# Side-chain changes in a minibinder against YjcQ

Target, the YjcQ protein from Eubacteriales: MSKDDIEVIEYKILKYLYESIKAGHRAALSEVAWHCELFDITRDYWLYIMHDLIERELVSGLKYVDAKDMESVLKVGTFAITQVGREYLKENNLMQKVKSLLGEAFKITLGGVIGRL

Starting binder, 74 residues: QLSEEEEKELDEILSDLDEDEKENVKKKVKEIVKMYKNGEMSEEEVFENAMDVALMYGLDKEKIRKFIEKLMKQ

The two are predicted to dock like this:
């Protein structure tokens, strides 16, 4: 499992959203954009991942726009992890593998990023 | 769509971006304004998306905000 595999990026986004809400912070979409403090990936790969999160209803408050000549993601409503997303973080085997792989270092990173808000 | 003058103004705001990035931002701005006028996006959501665009692409927040405000008033 590599650092930029979809399961790793999805875990980071979902975990960030969950820790943000627990800390009383509503995350902006830019905070989990393709070159954010949590990862650095291509925009096209980020769009693929965001589309997956939206279609699987792991997040709310986003609209995936598929224009013939461009794809984008827009915020319409409250950007947040859903109950399905929280269950996915907790119960999914790949999410648990990612949690173990990232370990305490990622928890410290999240605390630092959210603490600076 | 955008008038010739509006297109020029947006090009100046985006001047440091490469052509692919410019195209992405232009289309996103047009979609935001379209959704606002169709009643699919609130004024607050327009400005939230505008600020996200500015942060994602390293743009001047005030210039992009003012530009989008002009488009909303048409």
């Amino acid at each position: 499992m590599s650092k930029d595999d979809i399961e790793v990026i999805e875990y980071k986004i979902l975990k960030y959203l969950y820790e943000s809400i627990k800390a009383g912070h509503r995350a902006a979409l830019s905070e989990v954009a393709w070159h954010c403090e949590l990862f650095d990936i291509t925009r096209d790969y980020w769009l693929y991942i965001m589309h997956d999160l939206i279609e699987r209803e792991l997040v709310s408050g986003l609209k995936y726009v598929d224009a013939k000549d461009m794809e984008s993601v827009l915020k319409v409503g409250t950007f947040a992890i859903t109950q399905v997303g929280r269950e996915y973080l907790k119960e999914n085997n790949l999410m648990q593998k990612v949690k173990s792989l990232l370990g305490e270092a990622f928890k410290i990173t999240l605390g630092g990023v959210i603490g600076r808000l | 769509q955008l008038s010739e003058e509006e297109e020029k103004e947006l090009d100046e705001i985006l001047s440091d971006l490469d052509e692919d990035e410019k195209e992405n931002v232009k289309k996103k701005v047009k979609e935001i304004v379209k959704m606002y006028k169709n009643g699919e996006m609130s004024e607050e959501e327009v400005f939230e998306n505008a600020m996200d665009v500015a942060l994602m692409y390293g743009l001047d927040k005030e210039k992009i905000r003012k530009f989008i405000e002009k488009l909303m008033k048409q």

The site combined the target's helical residues Leu29, Ser30 and Arg43, loop residues Ala33, Trp34, Val76 and Gly77, and a largely strand stretch from Lys63 to Lys75. The binder's second helix lay along the strands, near target Val65, Met70 and Leu74. Its third helix ran from target Lys75 and Val76 to Ser30 and Trp34.

All structures and binding effects described here were computed, not measured. Each round changed the binder and compared it with the baseline, the best design up to that point.

## Round 1: L55T

L55T outperformed the starting design in silico and became the baseline. In the binder's third helix, Leu55 had rested against target Ser30, and Thr55 did the same. A smaller, more polar side chain may suit a serine neighbour, but the contacts themselves did not explain the gain.

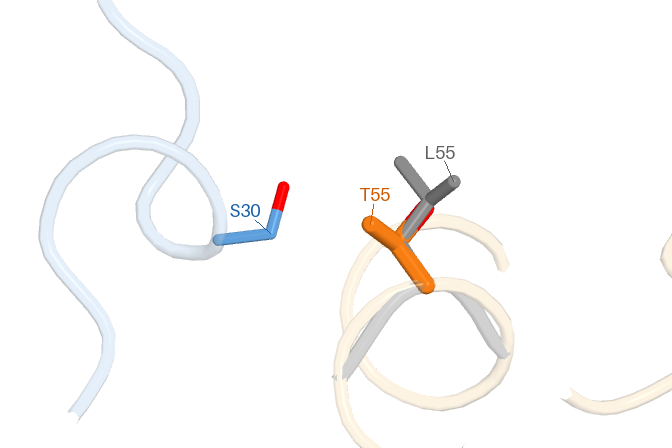
L55T beside target Ser30, with the old side chain in gray, the new one in orange and target residues in blue. Throughout, dashed lines are the polar contacts of just the one model drawn; the discussion ignores those that don't recur across predictions.

## Round 2: E31M, E45R, T55Q

With E31M, E45R and T55Q, the design was expected to be a weaker binder, and the baseline stayed. Met31, in the second helix, added target Met70 to the glutamate's contacts with Val65 and Leu74, while Gln55 still met target Ser30. Arg45, in the third helix, lost the glutamate's hydrogen bond to the target Gly77 backbone. Its positive charge may have been unwelcome near target Lys75, whose salt bridge shifted from binder Glu48 to Asp52.

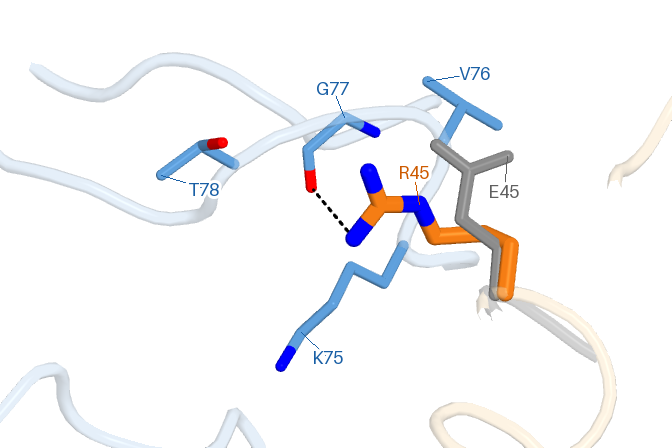
E45R with target Lys75, Val76, Gly77 and Thr78.

## Round 3: E31P

E31P underperformed by a wide margin in silico and was dropped. Glu31 had lain against target Val65 and Leu74, which the proline only grazed. Proline also lacks the backbone NH that a helix uses for hydrogen bonding, so it may have disturbed the binder's second helix.

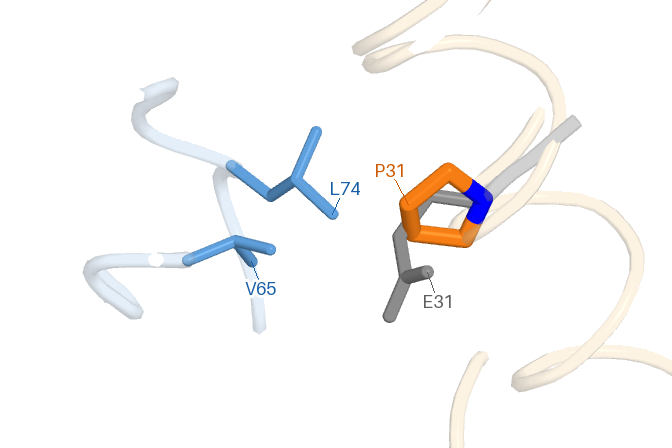
E31P opposite target Val65 and Leu74.

## Round 4: K28M, E45I, D52H

The combination of K28M, E45I and D52H was expected to be a much weaker binder and was not kept. Lys28, in the second helix, had hydrogen-bonded to the target Val73 backbone and touched Leu74; methionine met only target Ser72. Ile45 traded target Val76 and Gly77 for Lys75. In the third helix, Asp52 had hydrogen-bonded to both the backbone and side chain of target Ser30, whereas histidine merely touched Leu29. Losing polar anchors on both helices was a plausible cause.

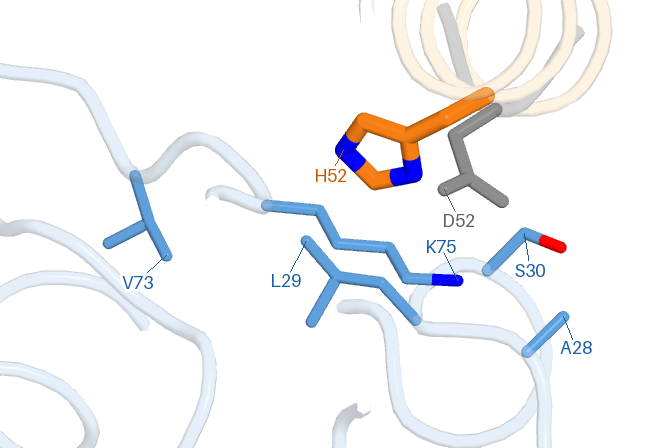
D52H near target Ala28, Leu29, Ser30, Val73 and Lys75.

## Round 5: N24W, K27R, E45D

N24W, K27R and E45D together underperformed in silico, leaving the baseline in place. In the second helix, Trp24 kept the asparagine's contacts with target Arg43 and Met70, added Trp34 and Ser72, and hydrogen-bonded to the Glu71 backbone. Arg27 still touched target Met70, and gained a salt bridge to Asp69 and a hydrogen bond to the Ala67 backbone. Asp45 paired with target Lys75 but lost the bond to Gly77. This richer network did not account for the decline, though exposed polar pairs often gain little over contact with water.

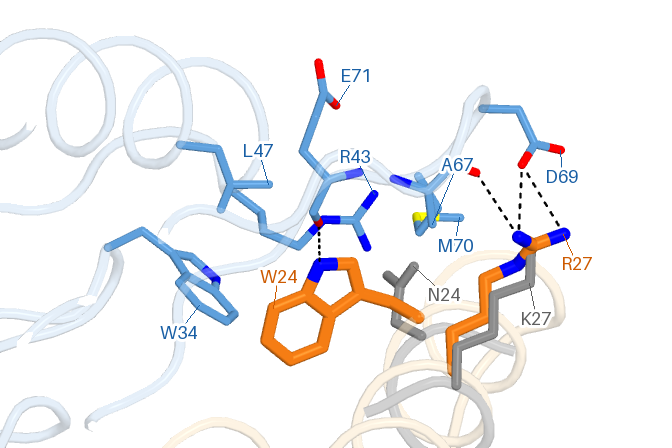
N24W and K27R among target Trp34, Arg43, Ala67, Asp69, Met70 and Glu71.

## Round 6: E23D, E40Y, E48R

After E23D, E40Y and E48R, the design was expected to bind far more weakly and was discarded. It could not be placed reliably on the target, so its contacts were unknown. Binder Glu23, in the second helix, had only brushed target Met70, and Glu40, in a loop, had been just as marginal near Lys63 and Val76. Glu48, in the third helix, had formed a salt bridge with target Lys75, making its charge reversal the likeliest suspect.

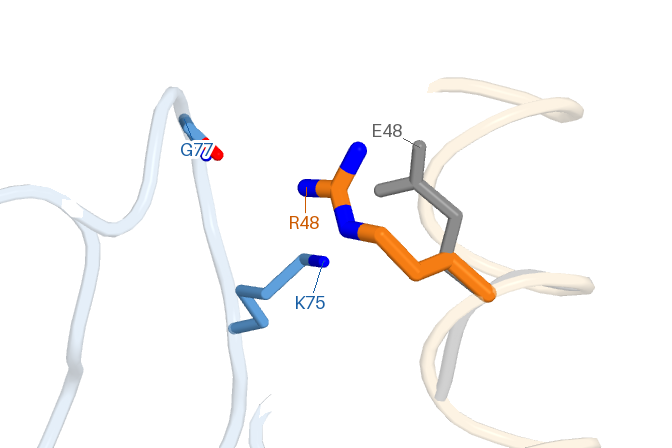
E48R near target Lys75 and Gly77, with the variant laid onto the earlier design's pose.

## Round 7: S15K, N24Q, E45I

S15K, N24Q and E45I outperformed the baseline in silico, and all three were carried forward. Loop position 15 had no lasting target contact as either residue. Gln24 gave up target Met70 but gained a hydrogen bond to Arg43. Ile45 exchanged the glutamate's backbone hydrogen bond for close contact along target Lys75, Val76 and Gly77, a reasonable setting for a compact hydrophobic group. Binder Asp52 also gained a salt bridge to target Lys75. The benefit could not be assigned to any one change.

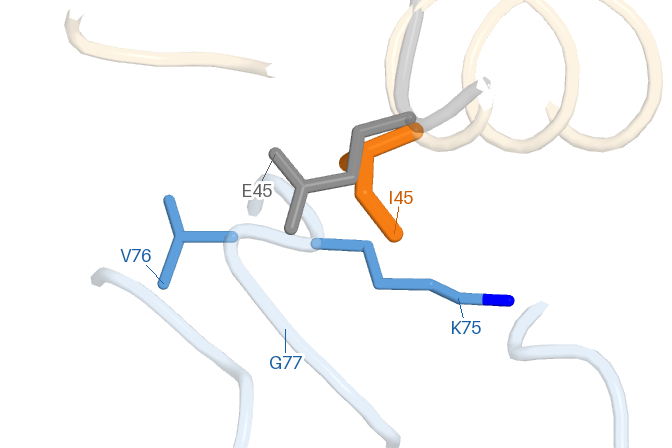
E45I alongside target Lys75, Val76 and Gly77.

## Round 8: M41I

M41I performed on a par with the baseline in silico and was not adopted. Met41, in the loop between the binder's second and third helices, had skimmed target Lys75, while isoleucine settled against Val76. Binder Met35 also reached target Val76, and Glu48 paired with target Arg26, without a net benefit.

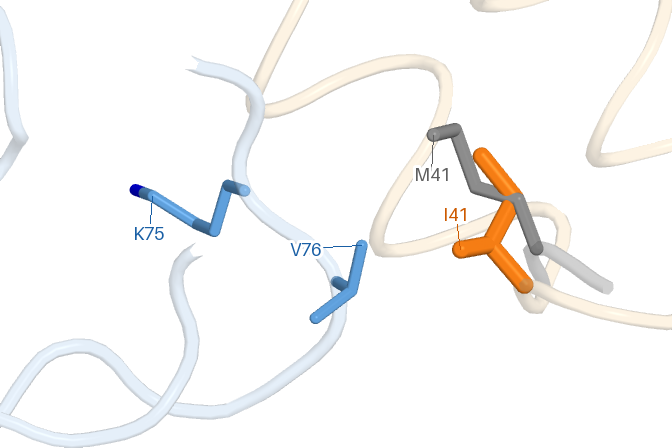
M41I next to target Lys75 and Val76.

## Round 9: I45W

I45W was expected to be a weaker binder, so isoleucine stayed. Tryptophan kept the contacts with target Lys75, Val76 and Gly77 and extended to Thr78. The contacts showed no obvious defect, but the bulky ring may have fitted this edge of the site less comfortably.

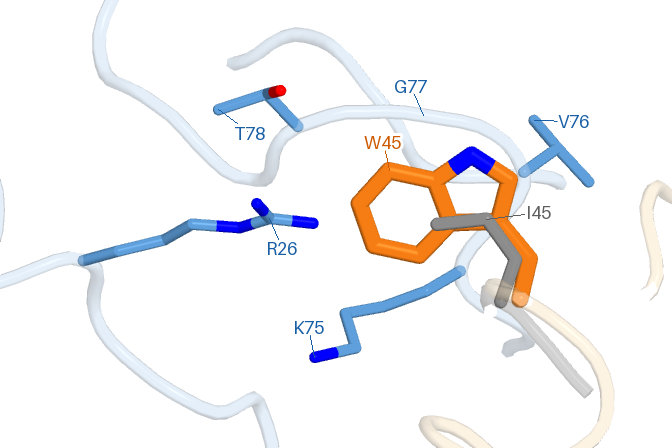
I45W with target Arg26, Lys75, Val76, Gly77 and Thr78.

## Round 10: I32V, D52E, Y57F

Three conservative changes, I32V, D52E and Y57F, underperformed heavily in silico and were set aside. Shortening Ile32, in the second helix, left it almost out of reach of target Leu74. Glu52 kept the aspartate's bonds to target Ser30 and Lys75 and added one to the Leu29 backbone. Phe57, in the third helix, stayed against target Trp34 but lacked the hydroxyl that had hydrogen-bonded to Arg43. Looser packing, the longer acid or the missing hydroxyl could each have contributed.

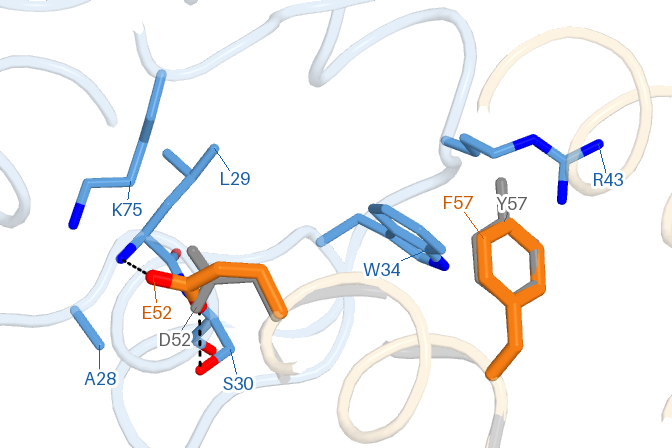
D52E and Y57F with target Ala28, Leu29, Ser30, Trp34, Arg43 and Lys75.

## Round 11: K27L, E48R, N49I

A much weaker binder was expected from K27L, E48R and N49I, and the baseline held. The binder took a different pose, with Leu27 at target His35 rather than Met70. Glu48 and its third-helix neighbour Asn49 had held target Lys75 by a salt bridge and a backbone hydrogen bond. Their replacements went elsewhere, Arg48 to target Ala67, Lys68 and Met70, and Ile49 to Arg43 and Met70. Losing that grip on the lysine may have released the original orientation.

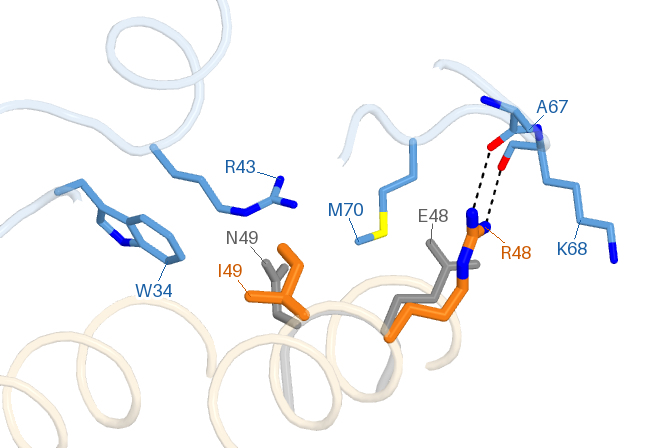
N49I and E48R near target Trp34, Arg43, Ala67, Lys68 and Met70, with the old binder laid onto the new pose.

## Round 12: E31F, M41D, N49Q

E31F, M41D and N49Q underperformed severely in silico, and none was retained. No dependable binding orientation emerged. Previously, binder Glu31 had touched target Leu74, Met41 had sat at the fringe of Lys75, and Asn49 had hydrogen-bonded to that lysine's backbone. The longer glutamine may have missed this bond, although the added ring or the new loop charge could also have been responsible.

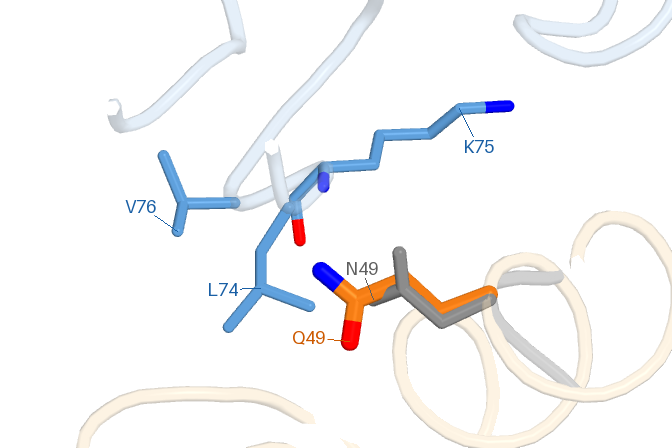
N49Q near target Leu74, Lys75 and Val76, with the variant laid onto the earlier design's pose.

## Round 13: E23R, K27F, E31S

The design carrying E23R, K27F and E31S was expected to be a stronger binder and became the baseline. Arg23 reached target Met70, where the glutamate had made no consistent contact. Lys27 had touched only that methionine, but phenylalanine spread across target Val65, Asp66, Ala67, Met70, Glu71 and Ser72. Ser31 largely withdrew from target Leu74. A flat ring covering this partly hydrophobic surface, perhaps given room by the small serine, was a plausible but untested explanation.

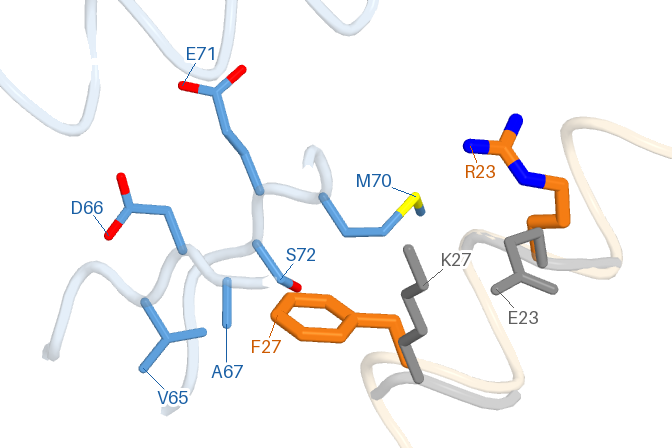
K27F and E23R with target Val65, Asp66, Ala67, Met70, Glu71 and Ser72.

## Round 14: M41I

On this baseline, M41I was expected to bind about equally well, and methionine was kept. Isoleucine again met target Val76, replacing glancing contacts with Leu74, Lys75 and Val76. As in round 8, this loop position appeared to accept either hydrophobic residue.

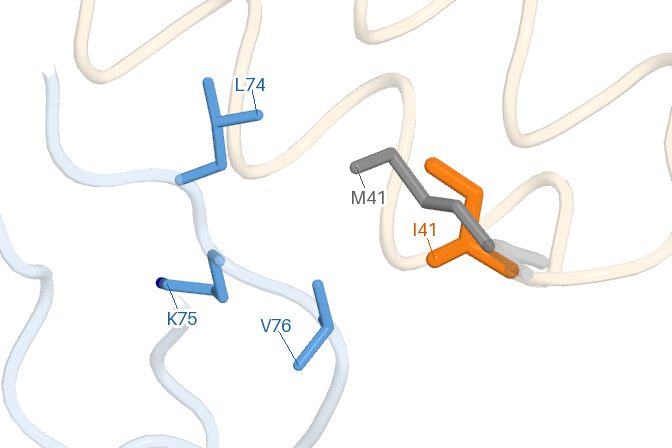
M41I beside target Leu74, Lys75 and Val76.

## Round 15: D60S

D60S matched the baseline in silico and was not taken up. Neither residue at this binder loop position maintained contact with the target, consistent with the charge mattering little there.

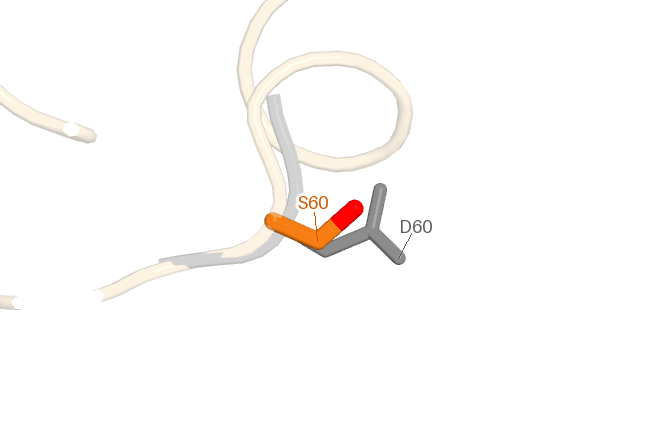
D60S, with no target residue close enough to be drawn.

## Round 16: F27H, S31M, M56I

F27H, S31M and M56I left expected binding roughly unchanged, so the baseline remained. His27 covered less than phenylalanine but kept target Met70 and hydrogen-bonded to Ser72, while Met31 made firmer contact with target Val65 than serine had. Ile56, in the third helix, retained the methionine's contacts with target Ser30, Ala33 and Trp34 but lost Leu29. Binder Tyr57 also lost its bond to target Arg43. Gains and losses may have balanced.

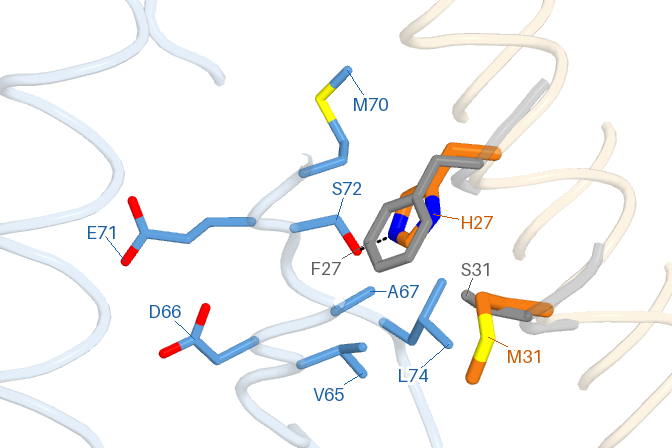
F27H and S31M with target Val65, Asp66, Ala67, Met70, Glu71, Ser72 and Leu74.

## Round 17: F27M, S31P, I45N

F27M, S31P and I45N underperformed in silico and were not kept. Of the surface that phenylalanine had covered, Met27 retained only target Met70. Pro31, like serine, scarcely met target Leu74, and it again put proline inside a helix. Asn45 hydrogen-bonded to the target Gly77 backbone but lost the isoleucine's contact with Lys75. Reduced hydrophobic coverage and helix strain were both possible causes.

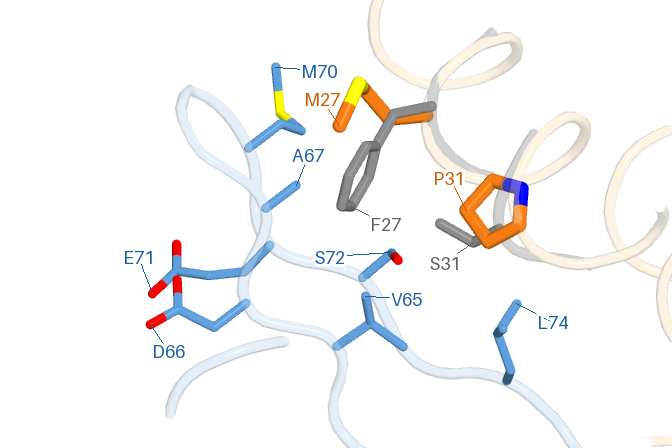
F27M and S31P with target Val65, Asp66, Ala67, Met70, Glu71, Ser72 and Leu74.

## The final design

The best design came from round 13 and carried S15K, E23R, N24Q, K27F, E31S, E45I and L55T. It far outperformed the start in silico, and its interface was predicted with confidence.

Final binder: QLSEEEEKELDEILKDLDEDEKRQVKFKVKSIVKMYKNGEMSEEIVFENAMDVATMYGLDKEKIRKFIEKLMKQ

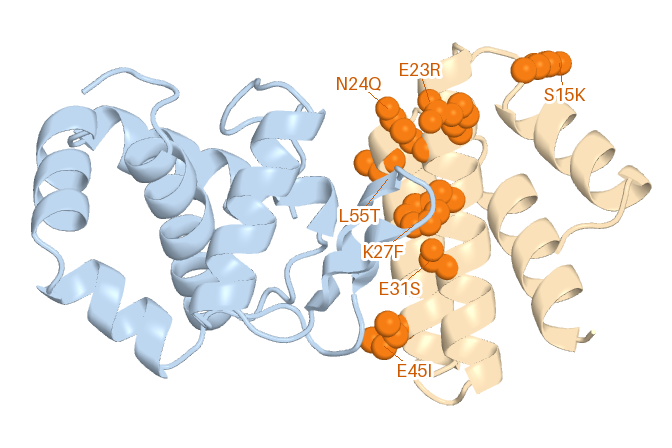
The whole final complex, with the target in pale blue, the binder in pale orange and side chains that differ from the start as orange spheres.

## What this target wants from a binder

On the binder's third helix, the predictions favored compact polar anchors: Glu48 pairing with target Arg26 and Lys75, Asn49 bonding to the Lys75 backbone, and Asp52 bonding to the Leu29 backbone and Ser30. Around them they favored isoleucine at 45 against target Lys75 to Gly77, threonine over leucine at 55, and hydrophobic residues at 56 and 57 against target Trp34.

On the second helix, the favored designs had a ring at 27 near target Met70, Lys28 bonding to the Val73 backbone, and Ile32 against Leu74. Binder Arg23, Gln24 and Met35 bordered this patch, while loop positions 41 and 60 tolerated the single changes tried.

The predictions argued against proline at 31 and tryptophan at 45, each tested alone. Designs that reversed the charge at 48 or replaced Asn49 or Asp52 all fared much worse, though always with other changes present. Overall, they favored preserving the bonds to target Ser30 and Lys75 and fitting hydrophobic groups around them, rather than simply adding contacts.